# Shaping a minibinder against a DUF3168 protein

How can a helical binder cover aromatic and aliphatic side chains while also satisfying the charges beside them? That is the problem posed by this DUF3168 domain-containing protein from Peptoniphilaceae, where strands carrying both acidic and basic residues meet loops with hydrophobic groups. All structures and outcomes here are model predictions rather than experimental measurements.

Target sequence, possibly one domain of the protein: MINFKPEIVKILKKVNNNVVESFPNNWSKFPILVYEEENNTPYTIAIEGECLTLLRYRIEIYSNSSTSEIKGKIDELMTVRGFTRSMSLDSNDLQGRRHSVMRYEGVIDLKDNKIYRA

Starting binder, 89 residues: SETEKKLDEMEKIVEKLIKGENPEEGYQEFFRINNDLFHEFIEEGISEKELRKLFRLGREFSRAYEDYMEKKDKSKLEEFLEKFRRYRQ

Predicted starting complex, target first:
């Protein structure tokens, strides 16, 4: 099973240093970039074994201001890596704090380290 | 309580989604209330264990909503509603 999380962290830290896995422990510093691996499974058939792996990542942004620029930077970097965005949603709380969610999917070929559309 | 009122609203939103009512508005409202409640829990000093439960509920809702919107399959929303009700117990 491939461990792709370090590469996700590297991508996100090009956008903001406040990167956490799954659940933030500190809510006093914004923005916060949250990632979670939602799928890491063999994509295709037993013939190739696990050389093709389906990856799905959820990326969330918590901010006191607009998330549009952060979303754009993350999307550019994830798209360049080969991921396809499968969902993008925005919401606010009643205090005006912004929350964005994006999901990225791709199939990594372990032989060439390239990510393809699933 | 205010928390229970928010949970009531969230549950009603999911019930309406299952009936096919206002899917995009329902998603936005559910997440807005969930996010409000999450930040209120942080301000009140609620345990990390409880914060994690609420955070996971939001993610499970999003997954169920995506299946519904992509596949027109309401079964994941129905499963989510059962999980949400158990969370409230």
């Amino acid at each position: 099973m491939i461990n792709f999380k370090p590469e996700i962290v590297k991508i996100l830290k090009k956008v903001n240093n406040n990167v956490v896995e799954s659940f933030p422990n500190n809510w006093s510093k914004f923005p916060i970039l949250v990632y979670e691996e939602e799928n890491n499974t063999p994509y295709t058939i037993a013939i190739e074994g696990e050389c093709l792996t389906l990856l799905r990542y959820r990326i969330e942004i918590y901010s006191n201001s607009s998330t549009s620029e952060i979303k754009g930077k993350i999307d550019e970097l994830m798209t360049v890596r080969g991921f396809t965005r499968s969902m993008s949603l925005d919401s606010n709380d009643l205090q005006g704090r912004r929350h964005s969610v994006m999901r990225y999917e791709g199939v990594i070929d372990l032989k060439d380290n390239k990510i393809y559309r699933a | 309580s205010e928390t229970e009122k928010k949970l009531d609203e969230m549950e009603k939103i999911v019930e309406k989604l299952i009936k096919g009512e206002n899917p995009e508005e329902g998603y936005q409202e559910f997440f807005r209330i969930n996010n409000d409640l999450f930040h209120e829990f942080i301000e009140e000093g609620i345990s990390e264990k409880e914060l994690r439960k609420l955070f996971r509920l939001g993610r499970e809702f999003s997954r169920a909503y995506e299946d519904y919107m992509e596949k027109k399959d309401k079964s994941k929303l129905e499963e989510f509603l059962e999980k949400f009700r158990r969370y409230r117990q």

Each variant is made from the baseline, the best design so far, and compared with it. Swaps are always in the binder, and the target's residues are marked as such.

## S62Q

Problem. What happens when a small polar residue on helix 3 becomes a longer amide?

Solution. S62Q weakens the modelled interaction, so the baseline stays. S62 hydrogen-bonds to target R58, whereas the variant has no reliable pose. Glutamine may be too long for this spot.

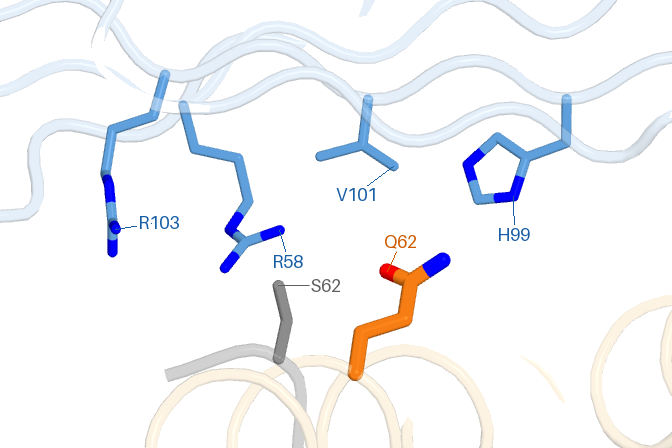
S62Q is shown with target R58, H99, V101 and R103, with the old side chain gray, the new one orange and target residues blue. Here and below, any dashes link polar atoms that lie close in one sampled model; some don't hold up in repeat predictions, and the text doesn't count them.

## R63K

Problem. Does it matter which positive side chain occupies position 63 on helix 3?

Solution. R63K is predicted to improve binding and becomes the baseline. Arginine forms salt bridges with target E36 and E38. Lysine keeps the E36 bridge and lies against target R58. Elsewhere, binder Q28 gains a hydrogen bond to the backbone of target N92, and binder L51 meets target W27. The slimmer lysine may fit better among these mixed charges.

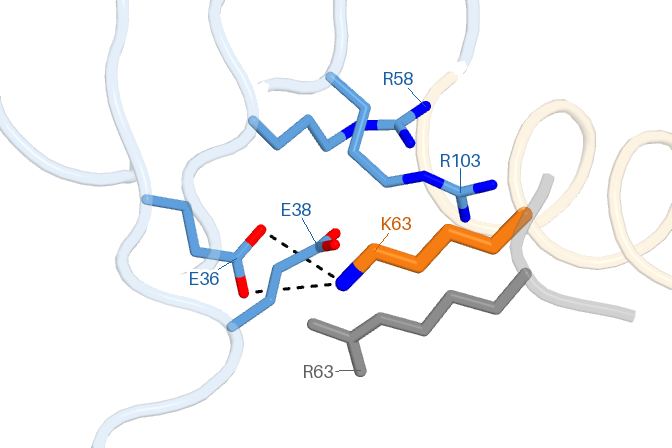
R63K is shown with target E36, E38, R58 and R103.

## Q28N and E66A

Problem. What follows from shortening an amide on helix 2 and removing an acid on helix 3?

Solution. Q28N with E66A has a strongly negative predicted effect and is dropped. In the baseline, Q28 hydrogen-bonds to the backbone of target D90 and N92, while E66 pairs with target R58 and rests on target M87 and L89. The variant cannot be placed with confidence, and either swap could be responsible.

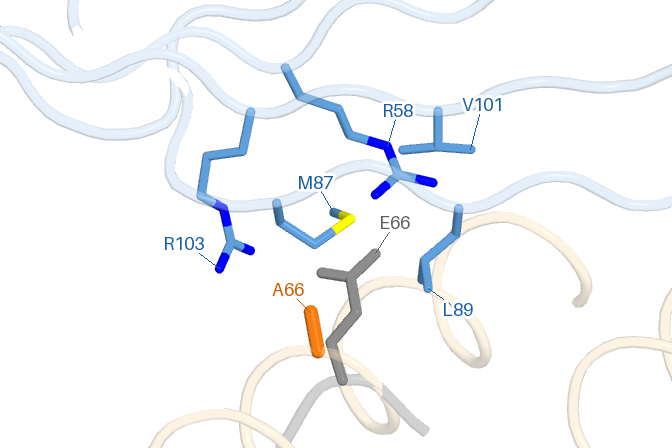
E66A is shown with target R58, M87, L89, V101 and R103.

## E48R

Problem. How does reversing a charge on helix 3 affect the design?

Solution. E48R is about level by the score, and the baseline stands. Glutamate lies against target W27; arginine only grazes target N25, and binder L51 also leaves W27. These contacts seem to contribute little.

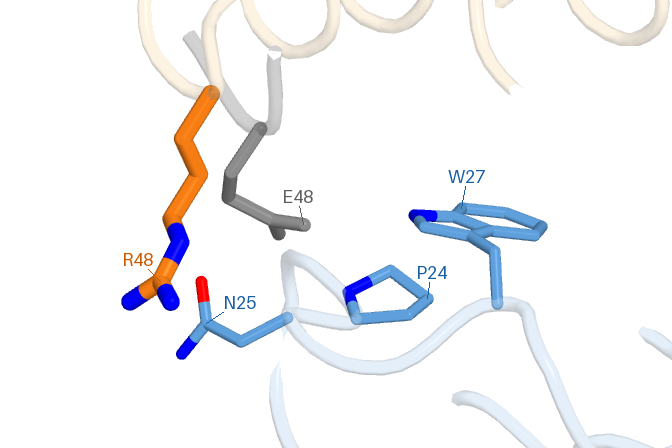
E48R is shown with target P24, N25 and W27.

## F55A

Problem. What if a phenyl ring on helix 3 is removed?

Solution. With F55A the modelled interaction gets weaker, so phenylalanine stays. Its ring nestles against target F23, P24 and Y62. The variant lacks a dependable pose, plausibly because a methyl group cannot fill this hydrophobic patch.

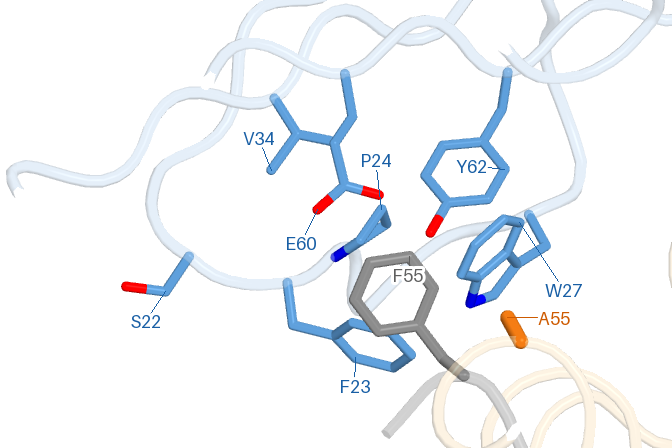
F55A is shown with target S22, F23, P24, W27, V34, E60 and Y62.

## E66S and E70L

Problem. What comes of exchanging two helix 3 acids for serine and leucine?

Solution. E66S with E70L is far inferior by the score and is discarded. Baseline E66 and E70 form salt bridges with target R58 and R103 respectively, and both touch target M87. Neutral replacements cannot form these bridges, which may explain why no trustworthy pose emerges. The individual effects remain unresolved.

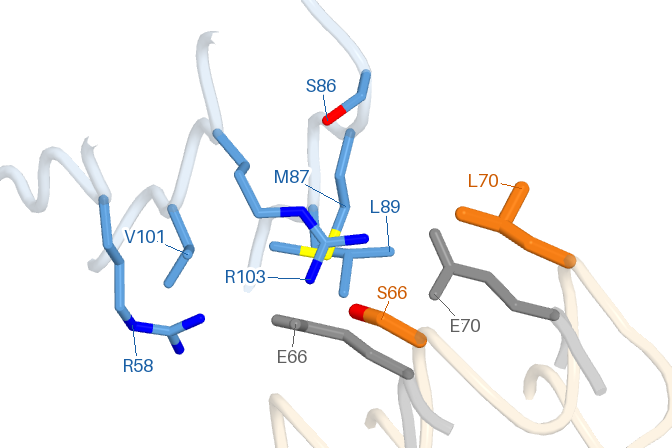
E66S and E70L are shown with target R58, S86, M87, L89, V101 and R103.

## F55K

Problem. How does a long, charged side chain fare at position 55?

Solution. F55K is predicted to impair binding and is not kept. The pose becomes uncertain. Lysine offers a hydrocarbon stem, but probably cannot match the flat ring against target F23, P24 and Y62, and its charge is costly to bury.

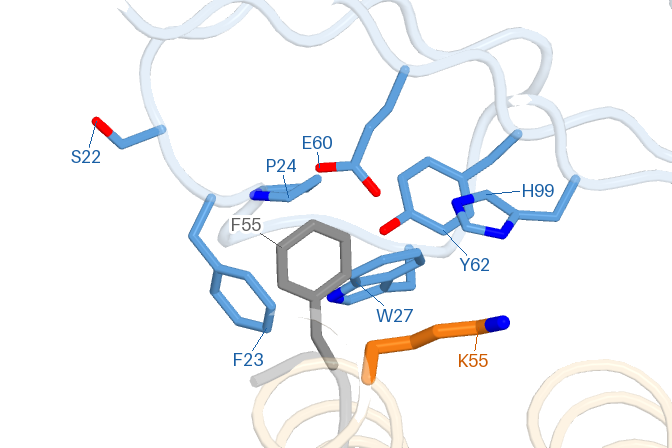
F55K is shown with target S22, F23, P24, W27, E60, Y62 and H99.

## F55Y

Problem. What does adding a hydroxyl to that ring do?

Solution. The predicted effect of F55Y is negative, leaving the baseline unchanged. Again no pose is reliable, so aromatic character alone seems insufficient. Together, the swaps at 55 suggest a snug, nonpolar site suited to phenylalanine.

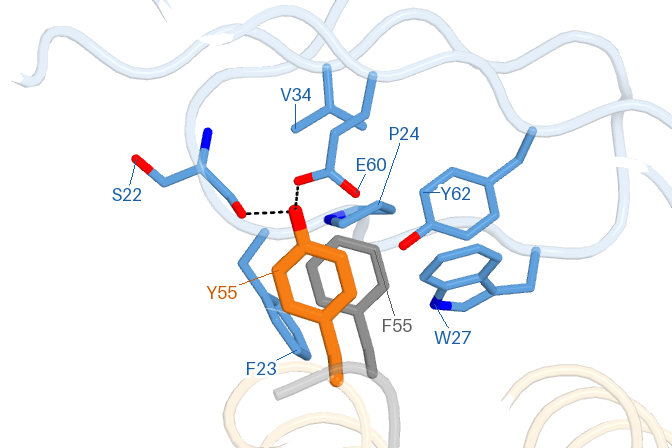
F55Y is shown with target S22, F23, P24, W27, V34, E60 and Y62.

## N35L and H39F

Problem. What happens when two polar residues on helix 2 turn hydrophobic?

Solution. N35L with H39F strengthens the modelled interaction, and both enter the baseline. Leucine gives up asparagine's hydrogen bond to target S91 and only brushes target Y62, S91 and H99. Histidine rests on target R97, while phenylalanine also reaches target W27 and F30. Binder K63 gains a bridge to target E38. Broader aromatic packing is a plausible benefit, but neither swap can take sole credit.

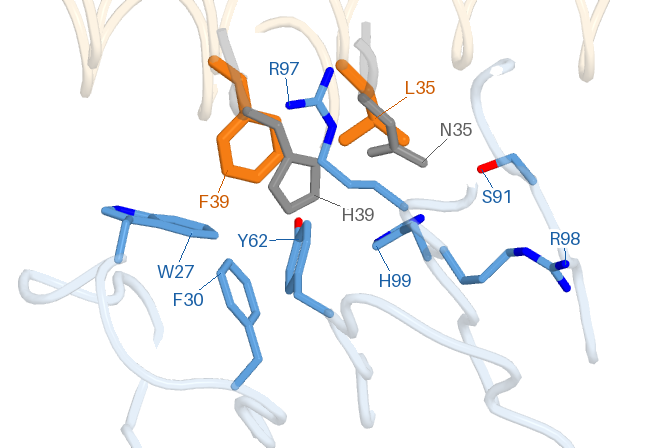
N35L and H39F are shown with target W27, F30, Y62, S91, R97, R98 and H99.

## Y27L

Problem. How does leucine compare with tyrosine at position 27 on helix 2?

Solution. Y27L is inferior by the score, so tyrosine remains. Both residues touch target L89, but their neighbours change: binder Q28 loses its bond to the backbone of target D90, and binder F31 moves from target S91 and H99 to L89. The branched side chain may seat this helix differently.

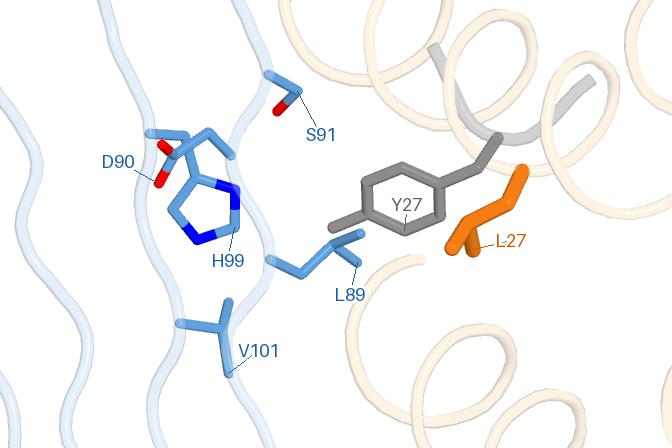
Y27L is shown with target L89, D90, S91, H99 and V101.

## Y27M and F39Y

Problem. What about methionine at 27 together with tyrosine at 39?

Solution. Y27M with F39Y leaves predicted binding about the same and is not adopted. Methionine has only slight contact with target L89. Tyrosine retains target F30 and R97 but loses W27. New packing by binder L35 and D36 around target D93 and L94 may compensate. Evidently a ring at 27 is not indispensable in this combination.

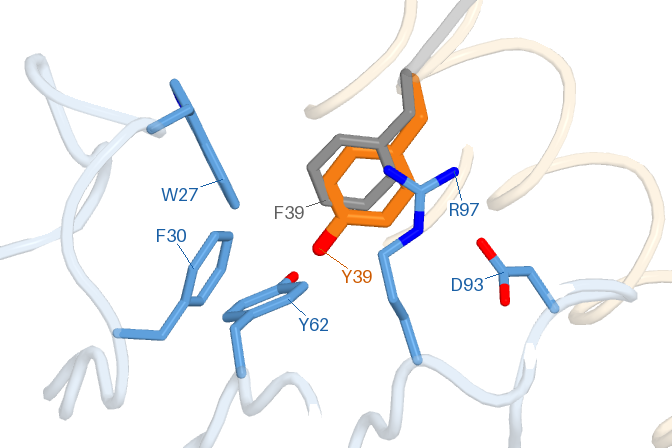
F39Y is shown with target W27, F30, Y62, D93 and R97.

## R56I and S62E

Problem. What results from removing a positive charge and adding a negative one on helix 3?

Solution. The modelled interaction gets much weaker with R56I and S62E, and neither is kept. Isoleucine loses arginine's contact with target F23. Glutamate replaces serine's hydrogen bond with salt bridges to target R58 and R103, while binder Q28 and F31 lose contacts on the target strand containing D90 and S91. New salt bridges thus guarantee nothing, although the loss cannot be assigned to one swap.

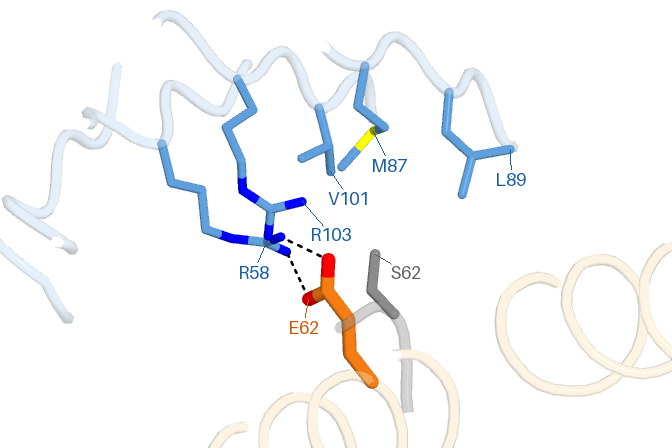
S62E is shown with target R58, M87, L89, V101 and R103.

## R32A and R59Y

Problem. How does the design respond to replacing an arginine on each of helices 2 and 3?

Solution. R32A with R59Y has a negative predicted effect, so the baseline holds. Alanine still touches target D93. Tyrosine lies against target E36 and R58, giving up arginine's bond to the backbone of target S22 and its bridge to target E60. Binder K63 also loses its bridge to E36. This disrupted polar network is a likely cause, though R59Y is not tested alone.

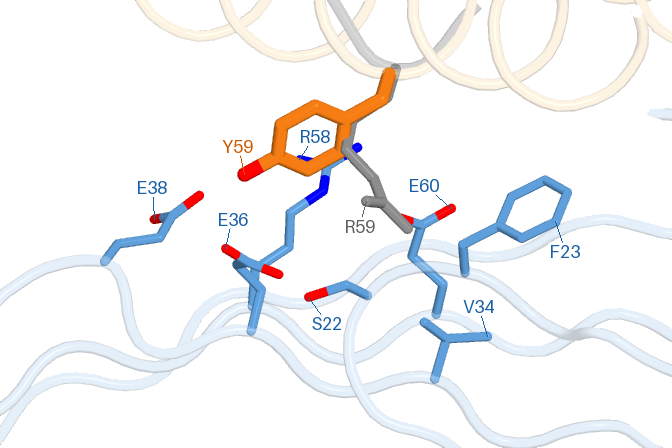
R59Y is shown with target S22, F23, V34, E36, E38, R58 and E60.

## E66N

Problem. What does a shorter, neutral amide do at position 66?

Solution. E66N is predicted to impair binding severely and is rejected. Glutamate bridges target R58 and R103 and rests on target M87 and L89; asparagine merely touches R103. Binder K63 also loses its bridge to target E38. This single swap suggests that charge and reach matter here, consistent with the paired variants carrying alanine or serine.

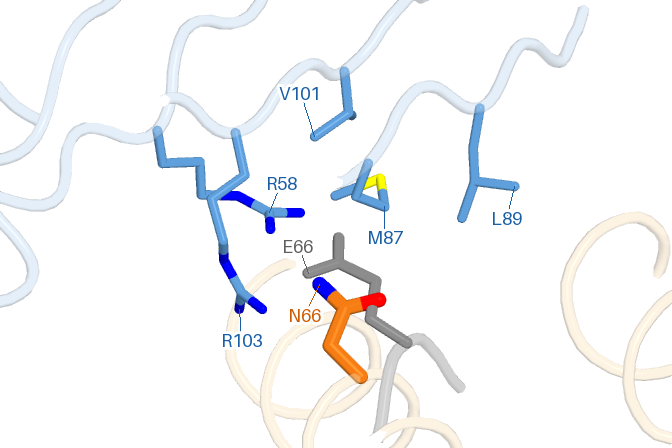
E66N is shown with target R58, M87, L89, V101 and R103.

## R32Q

Problem. What if arginine 32 on helix 2 becomes glutamine?

Solution. R32Q is superior by the score and joins the baseline. Arginine touches target D93 without forming a salt bridge, while glutamine contacts both D93 and target L94. Binder D36 also gains L94, and binder Q28 shifts its hydrogen bonding from target D90 to N92. The smaller, neutral residue may let helix 2 settle against this loop.

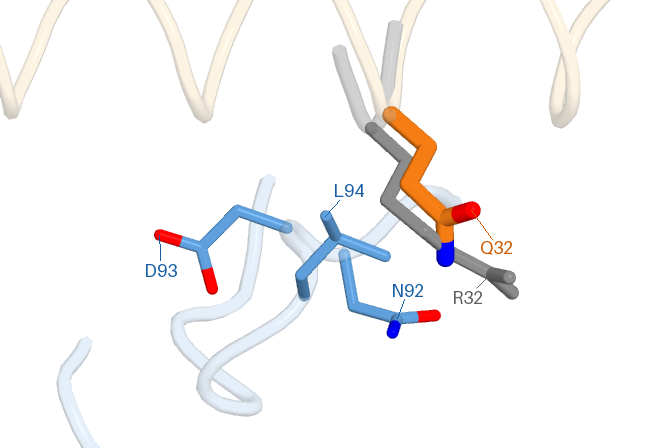
R32Q is shown with target N92, D93 and L94.

## F31M

Problem. How does a flexible thioether compare with a rigid ring at position 31 on helix 2?

Solution. The predicted effect of F31M is positive, and it is carried forward. Methionine keeps the contact with target S91 but loses target H99, while binder Q28 returns from target N92 to the backbone of target D90. Flexibility may ease the fit, but the contacts do not clearly explain the gain.

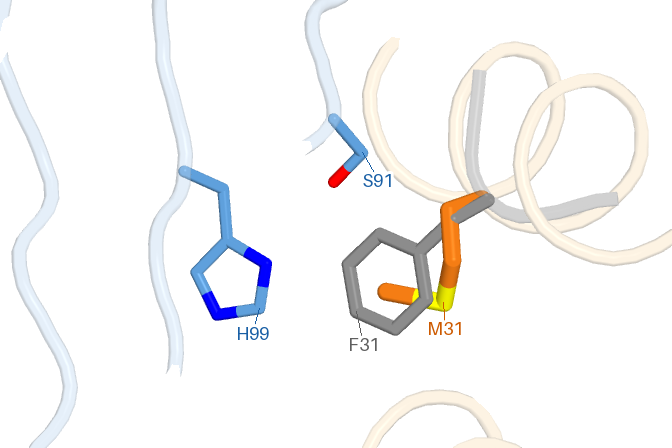
F31M is shown with target S91 and H99.

## Q28L

Problem. What happens when the amide at position 28 becomes a hydrocarbon?

Solution. Q28L makes no appreciable difference to predicted binding, so glutamine stays. Leucine exchanges the hydrogen bond to the backbone of target D90 for packing against target S91. That bond appears replaceable.

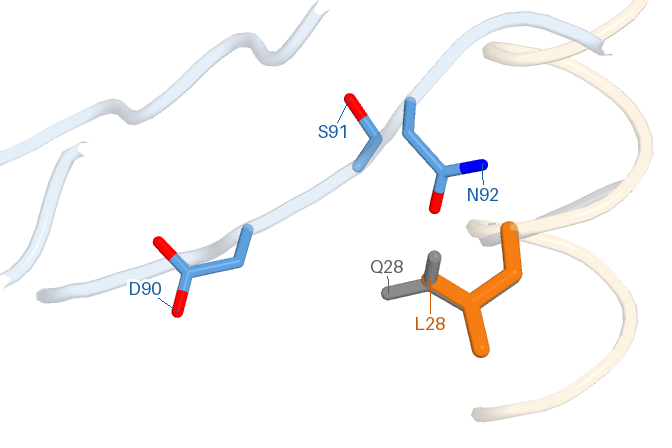
Q28L is shown with target D90, S91 and N92.

## L51I

Problem. Does moving a side-chain branch on helix 3 matter?

Solution. L51I weakens the modelled interaction and is set aside. Leucine has no persistent target contact, and isoleucine only skims target W27, yet binder F39 loses its packing against W27. Branching nearer the backbone may disturb how the helices present their side chains.

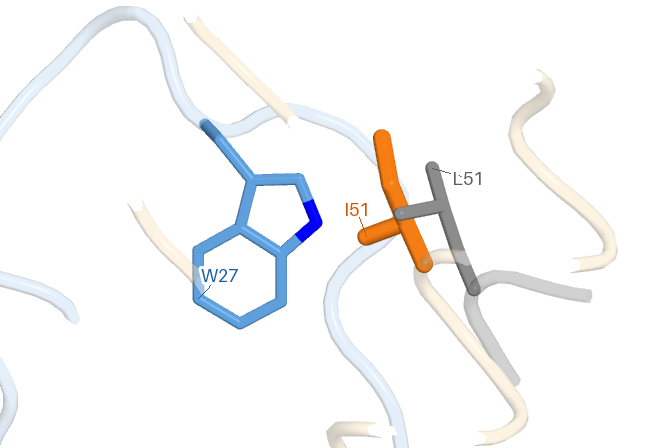
L51I is shown with target W27.

## The resulting design

The best design carries F31M, R32Q, N35L, H39F and R63K. It is far superior to the start by the score, and its interface is predicted with confidence.

Final sequence: SETEKKLDEMEKIVEKLIKGENPEEGYQEFMQINLDLFFEFIEEGISEKELRKLFRLGREFSKAYEDYMEKKDKSKLEEFLEKFRRYRQ

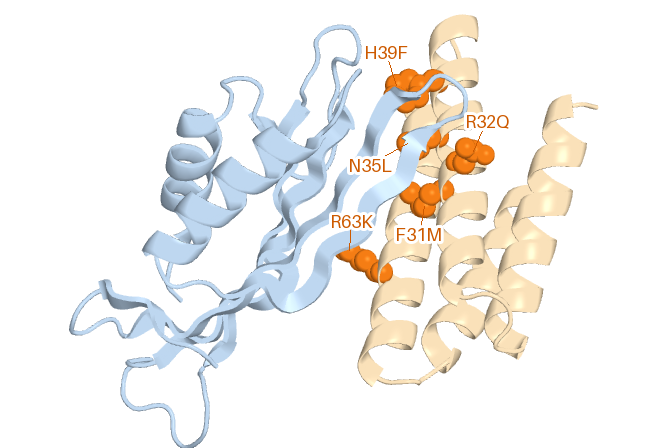
The final complex is shown with the target pale blue, the binder pale orange and side chains that differ from the start as orange spheres.

## What this target wants

The predictions favor hydrophobic cover for the target's aromatic patch. Binder F55 sits against target F23, P24, W27 and Y62, while binder F38, F39 and I42 gather around W27. Phenylalanine is preferred at 55 over alanine, lysine or tyrosine, and leucine at 51 over isoleucine.

On the charged strands, they favor glutamate at binder position 66, reaching target R58 and R103, and lysine at 63, facing target E36 and E38. Serine is preferred to glutamine at 62. Keeping binder R56, R59 and E70 is prudent, although each is changed only alongside another swap.

Along helix 2, they favor binder M31 against target S91, Q32 beside target D93 and L94, and L35 together with F39. Tyrosine is preferred to leucine at 27, while 28 accepts glutamine or leucine. Above all, the predictions argue against shortening and neutralizing binder E66, and against judging a swap by its new contacts without checking what its neighbours lose.